Designing a nanobody against an AAA family ATPase

The target is an AAA family ATPase from Hyphomicrobiales.

Target sequence: MPVIAAFNSKGGSTKSTALLVLADSLARQNASVTVIDTDPQRSIANWREQATTSTIEVIEQTSSTGIHKAIKDASAKSAFVFVDMAGFTSDMRTPVVSRADLMIIPMQPSPEDARKAADSFALITSDEETLGRTVDKRILWSRTVPNMISRVERKIMAEIQGNDVPSFTTHLHERSAYKAMMLEGVPLAELNRDEYNGVDKAITNADLLAAELVEYIINKQEKAA

Starting nanobody, numbered sequentially rather than by an antibody scheme: QVQLVESGGGSVQAGGSLRLSCAASGVDGKILMMGWFRQAPGKQREFVAAIGGKGRGTYYADSVKGRFTITRDNAKNTMYLQMDSLKPEDTAVYYCNAIVKSSSGRLRTYWGQGTQVTVSS

Backbone model:
């Protein structure tokens, strides 16, 4: 089954939130989903401990010797496997890069994130050279505001897309509901709408992004077959 | 409404064969993937096999590779699982599943009711 990894050389909450939002969307659509949490911050594992109604299986794996087996076992059980990557050493990254069908690189269209994306691409390239294979990778534009993309943001997006790394068409927008989901430790659809605005718009954004992701992976695999 | 109807389950001796079918009806949109999962009593549901919506791109769990073959008849919106060299460990309820991209552009996963497969030693 498809293995989807999220990576950013700095790590951090944007990567883990984007990955969890996608996994939660697929689980809400009745897909079986496993997330392998390799980040020492344990953001997704902590979320799952509180989100007792979620059907997402979360496996913590912080050992390089265990990552390969964890991915193999999850692929045997679930329709979708997500890996929240830590950007430590090549020993931690290489098992994931060797098994991933797609690497997602969440980033904001900002100068700071553009520099971090270059570091992320360089690390993945180094792993590819070690493995003797390329891995499919895509930028996920994150924390953007619908219909309010500045001239500077468009310029950064154009410069990044001028590299050999394409991006998803659907952005993961800046929505307080995604942060609230992490804070409250609940599936997105279970957020209290009296406390949090825009929950339904956040669900729609997440579900359209998940649909683009799944259709892309399936169509790619059908072409190769 | 999308409905998935399984058939072809039953009892066989170890080393025998069964062919499962899953017919999809009522689809508003595009079937992106169809697949089989199974659940033995007291166990978690596990993936068995999947096939892309165009009838290409197949996936198999390691435990069934070389023994099971998934195919699809796109004209009939029907998926098949040919199960050969069956083992007692294959005893489970087998569930058909489909991932559909609706005309609104959203995904929905549908599940069948399940069909029992029993393999005697």
């Amino acid at each position: 089954m498809p293995v989807i990894a999220a990576f950013n050389s700095k790590g951090g909450s944007t990567k883990s939130t984007a990955l969890l939002v996608l996994a939660d969307s697929l689980a809400r659509q009745n897909a079986s989903v496993t997330v392998i949490d390799t980040d020492p911050q344990r953001s997704i594992a902590n979320w799952r401990e509180q989100a007792t109604t979620s059907t997402i299986e979360v496996i913590e794996q912080t050992s390089s010797t265990g990552i390969h087996k964890a991915i193999k076992d999850a692929s045997a059980k679930s329709a979708f496997v997500f890996v929240d990557m830590a950007g430590f050493t090549s020993d931690m990254r290489t098992p994931v890069v060797s098994r991933a069908d797609l690497m997602i690189i969440p980033m904001q269209p900002s100068p700071e994130d553009a520099r971090k994306a270059a570091d992320s691409f360089a690390l993945i390239t180094s792993d590819e050279e070690t493995l003797g294979r390329t891995v499919d990778k895509r930028i996920l534009w994150s924390r953007t505001v619908p219909n309010m993309i500045s001239r500077v943001e468009r310029k950064i997006m154009a410069e990044i897309q001028g590299n050999d790394v394409p991006s998803f068409t659907t952005h993961l927008h800046e929505r307080s509901a995604y942060k609230a989901m992490m804070l409250e430790g609940v599936p997105l659809a279970e957020l209290n709408r009296d406390e949090y605005n825009g929950v339904d718009k956040a669900i729609t954004n997440a579900d359209l992004l998940a649909a683009e992701l799944v259709e892309y992976i399936i169509n790619k695999q059908e072409k190769a077959a | 409404q999308v409905q998935l109807v399984e058939s072809g389950g039953g009892s066989v001796q170890a080393g025998g064969s069964l062919r499962l079918s899953c017919a999809a009806s009522g689809v508003d949109g595009k079937i992106l993937m169809m697949g089989w999962f199974r659940q033995a009593p007291g166990k978690q549901r596990e993936f068995v096999a999947a096939i892309g919506g165009k009838g290409r791109g197949t996936y198999y769990a390691d435990s069934v590779k070389g023994r099971f073959t998934i195919t699809r008849d796109n004209a009939k919106n029907t998926m098949y699982l040919q199960m050969d060299s069956l083992k007692p460990e294959d005893t489970a309820v087998y569930y058909c599943n489909a991932i559909v991209k609706s005309s609104s552009g959203r995904l929905r996963t549908y599940w069948g009711q399940g069909t029992q497969v029993t393999v005697s030693s």

Every structure and effect described here comes from comparing computer predictions, and none has been measured.

The first mutant combines G105D and L107P in CDR3. The binder's Gly105 grazes the target's Leu208 and Ala211, while Leu107 rests on Ala211 and Val214. Once these replacements are introduced, the predicted interaction weakens sharply. No reliable pose emerges. Proline may distort the loop, or aspartate may be unwelcome near the target's Asp207. The starting design remains the template, the best design so far, on which each mutant is built.

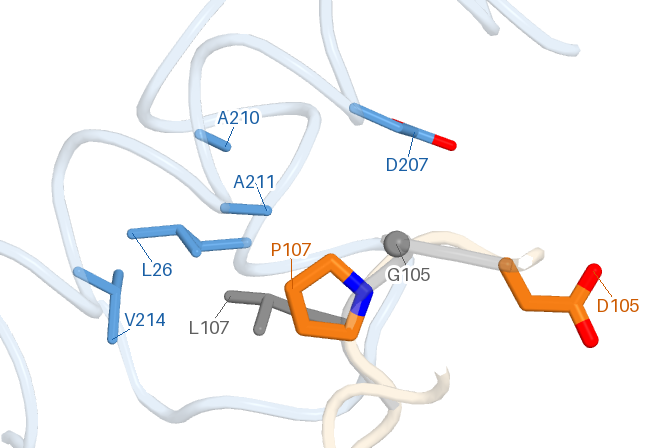
L107P and G105D overlaid on the earlier pose near the target's Asp207, Ala211 and Val214, with old side chains gray, new ones orange and target residues blue. The close-ups each come from a single predicted structure, whose polar contacts are dashed; a bond that most other predictions lack is treated as absent in the text.

The next mutant pairs L107V with R108N, changing that same leucine and an arginine that brushes the target's Gln29 and Asn30. Predicted affinity stands far above that of the template. Val107 keeps both hydrophobic contacts, Asn108 only skims Gln29, and the binder's Arg106 gains a salt bridge to the target's Asp207, though a few contacts elsewhere are lost. Smaller side chains may let the loop settle better, but neither replacement can be credited alone. Both enter the template.

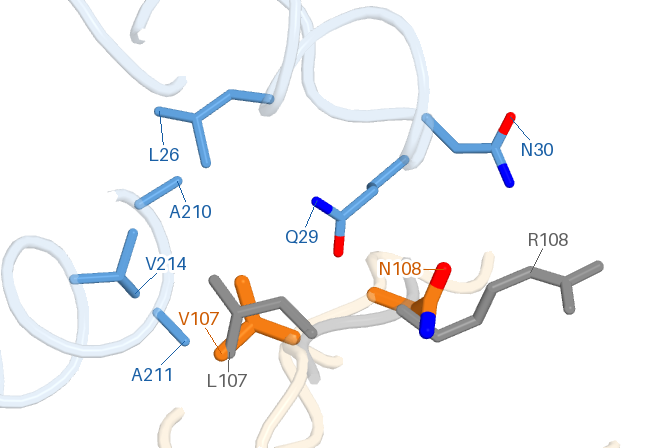
L107V and R108N with the target's Gln29, Asn30, Ala211 and Val214.

L32Q and R56L come next. In CDR1, Leu32 lies against the target's Glu215 and Ile218; in CDR2, Arg56 leans on Glu222 and hydrogen-bonds to it through its backbone. The prediction is a much worse binder, with no dependable pose. Glutamine puts a polar group beside an isoleucine, and leucine removes a positive charge beside a glutamate, so either could be responsible. Neither is kept.

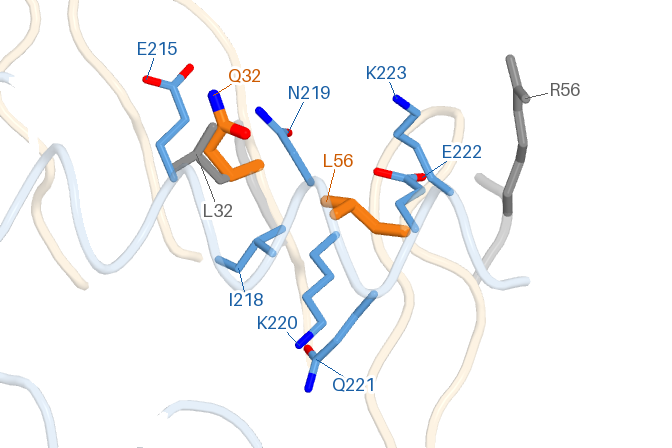
R56L and L32Q superimposed on the earlier pose, near the target's Glu215, Ile218 and Glu222.

K30R and V107T alter a CDR1 lysine that forms a salt bridge with the target's Glu215, and the valine sitting on Ala211 and Val214. This mutant is expected to bind far more loosely than the template. The model cannot place it with confidence. Threonine has valine's shape but brings a hydroxyl to a hydrophobic patch, a plausible cost, although the bulkier arginine may also matter. The template stays as it is.

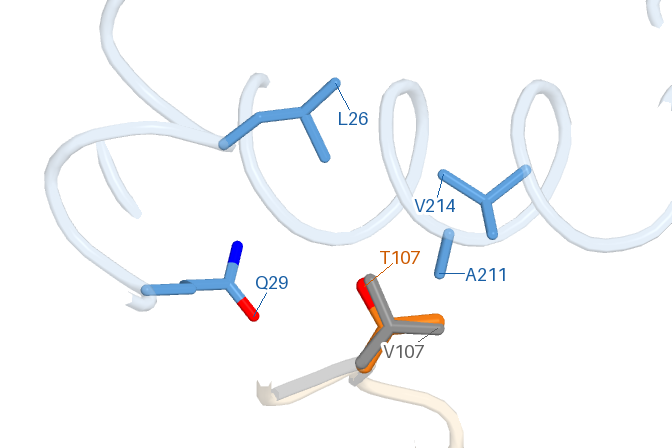
V107T beside the target's Leu26, Gln29, Ala211 and Val214.

G57A and G105R replace two glycines with only faint contacts: Gly57 in CDR2 with the target's Glu222 and Ala225, and Gly105 with Leu208 and Ala211. Together they likely favor complex formation, according to the prediction. Ala57 now nestles against Gln221 and Glu222 and makes a backbone hydrogen bond to the latter. Arg105 still makes little contact, and the binder's Arg106 loses its hydrogen bond to the target's Thr204. The contacts suggest that alanine fills a small gap, though arginine's charge could help too. Both are carried forward.

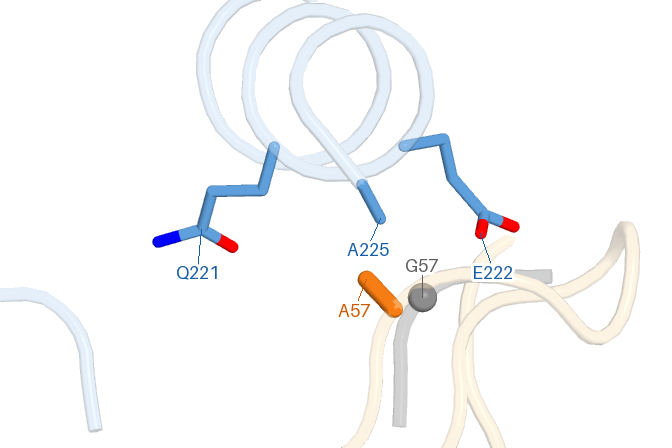
G57A with the target's Gln221, Glu222 and Ala225.

Y59L and R106E change a CDR2 tyrosine that touches and hydrogen-bonds to the target's Gln221, and a CDR3 arginine lying along Asp207 and Leu208. If you make these replacements, predicted binding goes down steeply. No convincing pose remains. Leucine cannot supply tyrosine's side-chain hydrogen bond, and glutamate would probably be repelled by Asp207. Both are dropped.

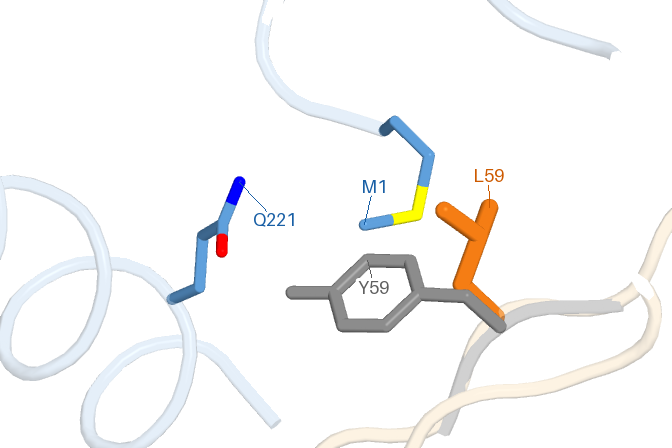
Y59L laid over the earlier pose, beside the target's Met1 and Gln221.

The following mutant carries G52R and S104Y. Gly52 in CDR2 just reaches the target's Glu222, and Ser104 in CDR3 has no consistent partner. With both introduced, the modelled interaction becomes much weaker, and the pose is uncertain. Arginine might seem a good match for a nearby glutamate, but there may be no room for it where glycine sits. The tyrosine's part is unknown, and the template is unchanged.

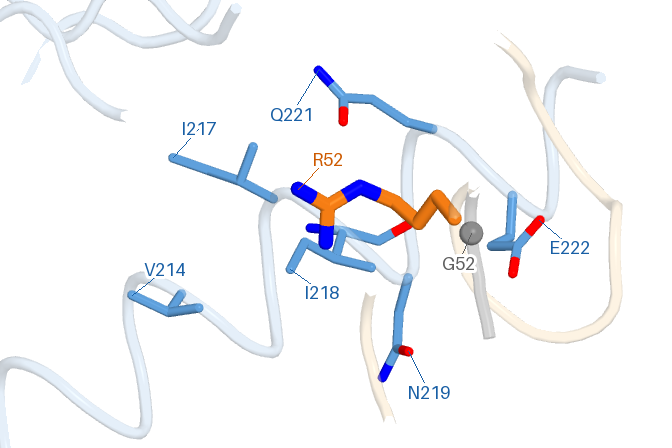
G52R placed on the earlier pose, near the target's Ile218, Gln221 and Glu222.

G52L and V107L revisit the glycine near the target's Glu222 and restore the original leucine over Ala211 and Val214. Computed affinity falls far below the template's. Leu52 contacts Ile218, Gln221 and Glu222, and Leu107 keeps its partners while adding a backbone hydrogen bond to Gln29. However, the binder's Met33, Ala57 and Arg106 lose their packing against Ile218, Glu222 and Asp207, respectively. The added bulk seems to displace existing contacts, and neither replacement is retained.

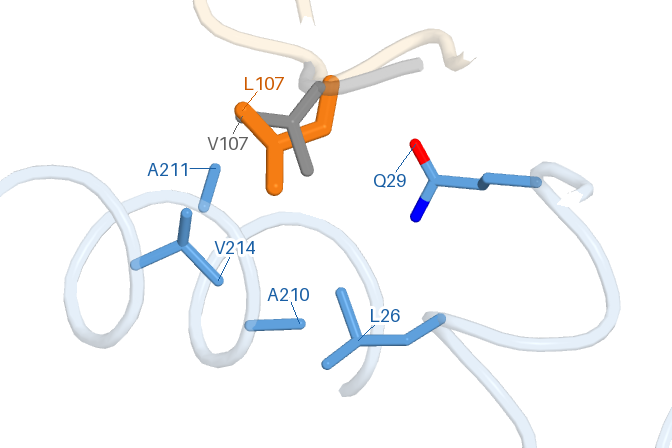
V107L among the target's Leu26, Gln29, Ala211 and Val214.

V107I and T109Y both enlarge CDR3 residues. Val107 covers the target's Ala211 and Val214, while Thr109 touches Asn30 and Ala31 and shares a backbone-to-backbone hydrogen bond with Gln29. The result is predicted to be a much poorer binder. Ile107 keeps valine's contacts. Tyr109 spreads across Leu26, Gln29, Asn30, Ala31 and Phe80, but the backbone bond disappears and the binder's Ile99 loses Phe80. The ring may be crowding out better interactions. The mutant is set aside.

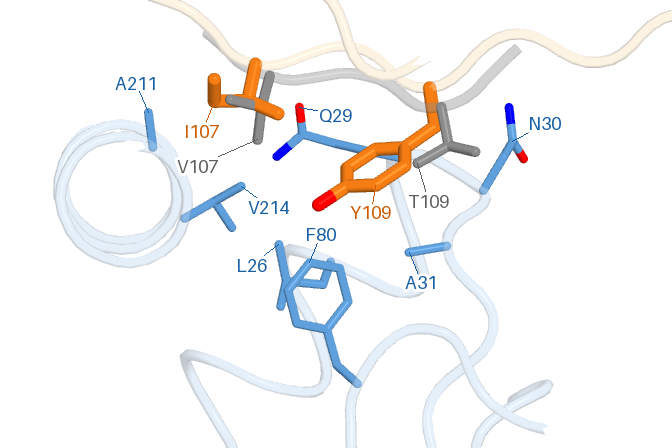
T109Y and V107I with the target's Gln29, Asn30, Phe80, Ala211 and Val214.

G52H and G55K replace two CDR2 glycines that lightly touch the target's Glu222. Binding is expected to be far looser than the template's. His52 hydrogen-bonds to the backbone of Ile218 and contacts Gln221 and Glu222, and Lys55 also engages Glu222. In exchange, the binder's Arg56 and Ala57 lose their backbone hydrogen bonds to that glutamate. All three large residues tried at position 52 appear in mutants that fare badly, which suggests limited room, though none is tested alone. The template keeps its glycines.

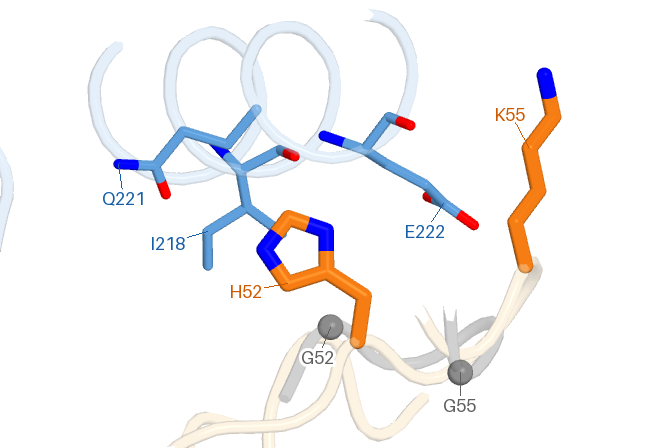
G52H and G55K near the target's Ile218, Gln221 and Glu222.

I99D and N108Q change a CDR3 isoleucine resting on the target's Phe80 and the asparagine that skims Gln29. The model indicates that this pair strongly disfavors complex formation. It finds no trustworthy pose. Burying a charged aspartate against an aromatic ring seems a likelier cause than lengthening a peripheral amide. Neither replacement goes forward.

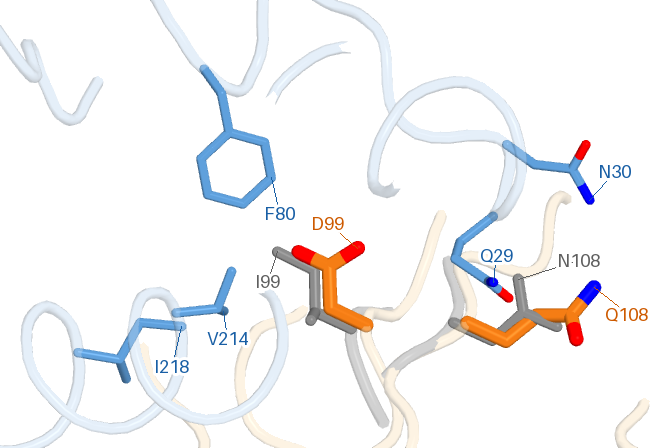
I99D and N108Q with the target's Gln29, Asn30, Phe80 and Val214.

G53S and R56I affect two CDR2 residues whose backbones hydrogen-bond to the target's Glu222. Make these replacements and predicted binding drops a long way. Both bonds vanish: Ser53 hardly meets Glu222, and Ile56 contacts Ala225 instead. The binder's Lys30 also loses its salt bridge to Glu215, and Tyr59 its hydrogen bond to Gln221. A side chain can evidently matter even where the backbone does the bonding, perhaps by shaping the loop. The template stands.

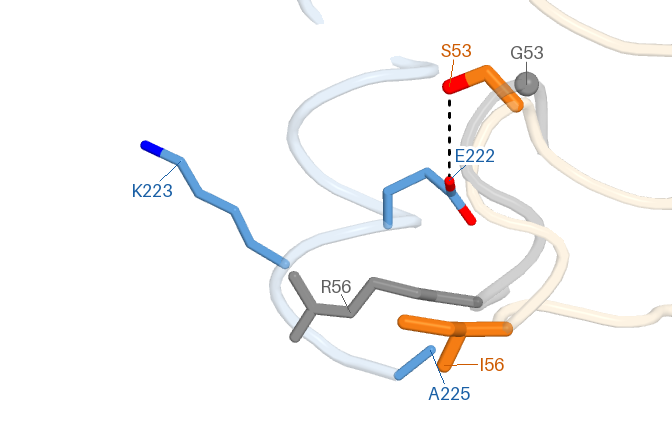
R56I and G53S beside the target's Glu222, Lys223 and Ala225.

A57D and R105G replace the alanine tucked against the target's Gln221 and Glu222, and the arginine grazing Leu208 and Ala211. Once they are introduced, the predicted interaction weakens greatly, leaving no reliable pose. An earlier template docks well with Gly105 and differs from this mutant only at position 57, which points to the aspartate. Its negative charge probably clashes with Glu222. Both replacements are discarded.

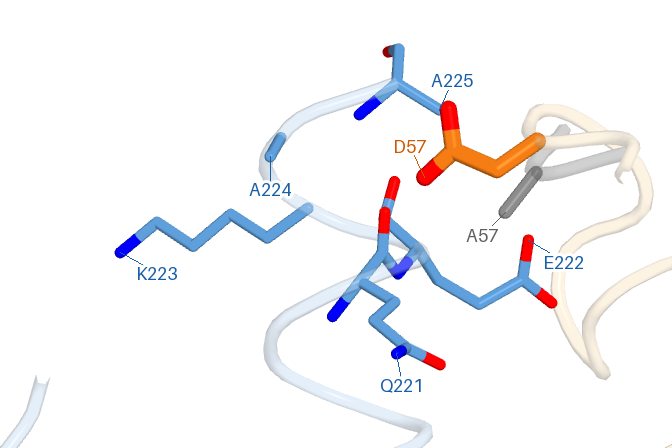
A57D overlaid on the earlier pose, near the target's Gln221, Glu222 and Lys223.

M33Y and I99M change a CDR1 methionine lying on the target's Ile218 and the isoleucine on Phe80. Predicted affinity stands above that of the template. Tyr33 keeps Ile218 and adds Met1 and Phe80, while Met99 keeps Phe80 and reaches Val214. The binder's Phe37 and Tyr59 also pick up Ser32 and Met1, respectively. An aromatic ring and a flexible chain seem to fill this hydrophobic surface more completely, though their shares cannot be separated. Both join the template.

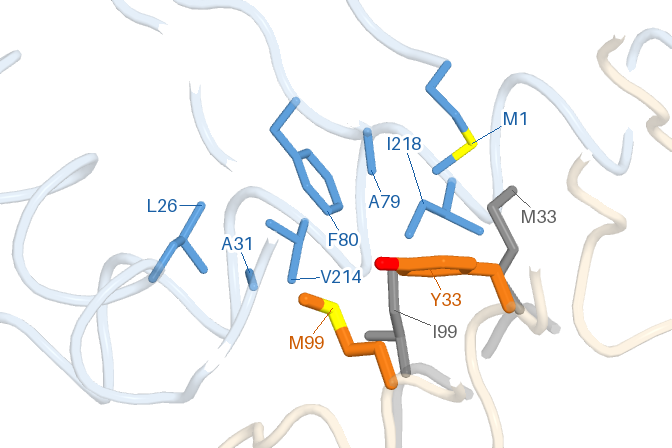
M33Y and I99M among the target's Met1, Phe80, Val214 and Ile218.

G53S returns alongside G55R. Gly53 makes a backbone hydrogen bond to the target's Glu222, which Gly55 only brushes. The model rates this a much worse binder. Ser53 now bonds to Asn219, Arg55 finds no steady partner, and the binder's Lys54 and Arg56 lose their backbone bonds to Glu222. Both mutants containing Ser53 loosen the grip on this glutamate, hinting that the loop depends on glycine's flexibility. Neither replacement is adopted.

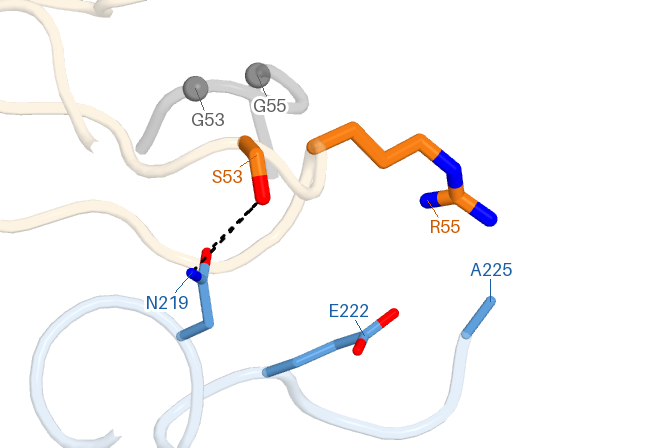
G53S and G55R with the target's Asn219, Glu222 and Ala225.

The best design overall carries M33Y, G57A, I99M, G105R, L107V and R108N. It has a confidently modelled interface and is predicted to bind far better than the starting nanobody.

Final sequence: QVQLVESGGGSVQAGGSLRLSCAASGVDGKILYMGWFRQAPGKQREFVAAIGGKGRATYYADSVKGRFTITRDNAKNTMYLQMDSLKPEDTAVYYCNAMVKSSSRRVNTYWGQGTQVTVSS

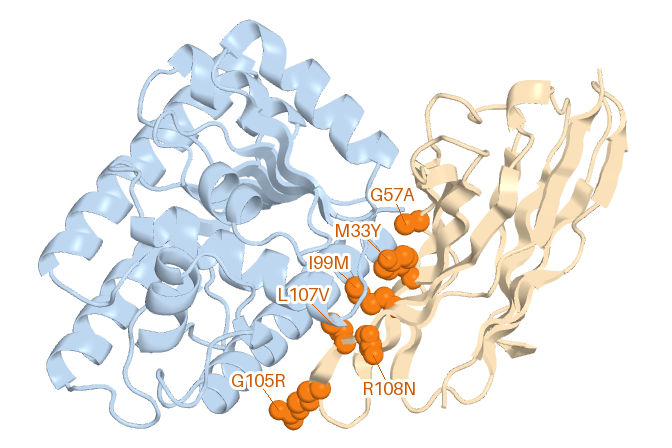
The whole final complex, with the target pale blue, the binder pale orange and side chains that differ from the start as orange spheres.

The predictions favor a binder that covers the target's Met1, Phe80, Ala211, Val214 and Ile218 with well-fitted hydrophobic side chains: leucine at 32, tyrosine at 33, methionine at 99 and a compact valine at 107. Around that core, they favor positive charge facing the acidic helix, with the binder's Lys30 and Lys101 at Glu215 and Arg106 beside Asp207. In CDR2 they favor glycines at 52, 53 and 55, arginine at 56 and alanine at 57, preserving the backbone hydrogen bonds to the target's Glu222, with Tyr59 bonding to Gln221. Threonine at 109 keeps the backbone pairing with the target's Gln29.

They disfavor acidic residues at binder positions 57, 99 and 106, polar groups on the hydrophobic patch, proline at 107, and bulk at 52 or 109, even when it adds contacts. Because every mutant carries two replacements, most of these single-position preferences remain inferences.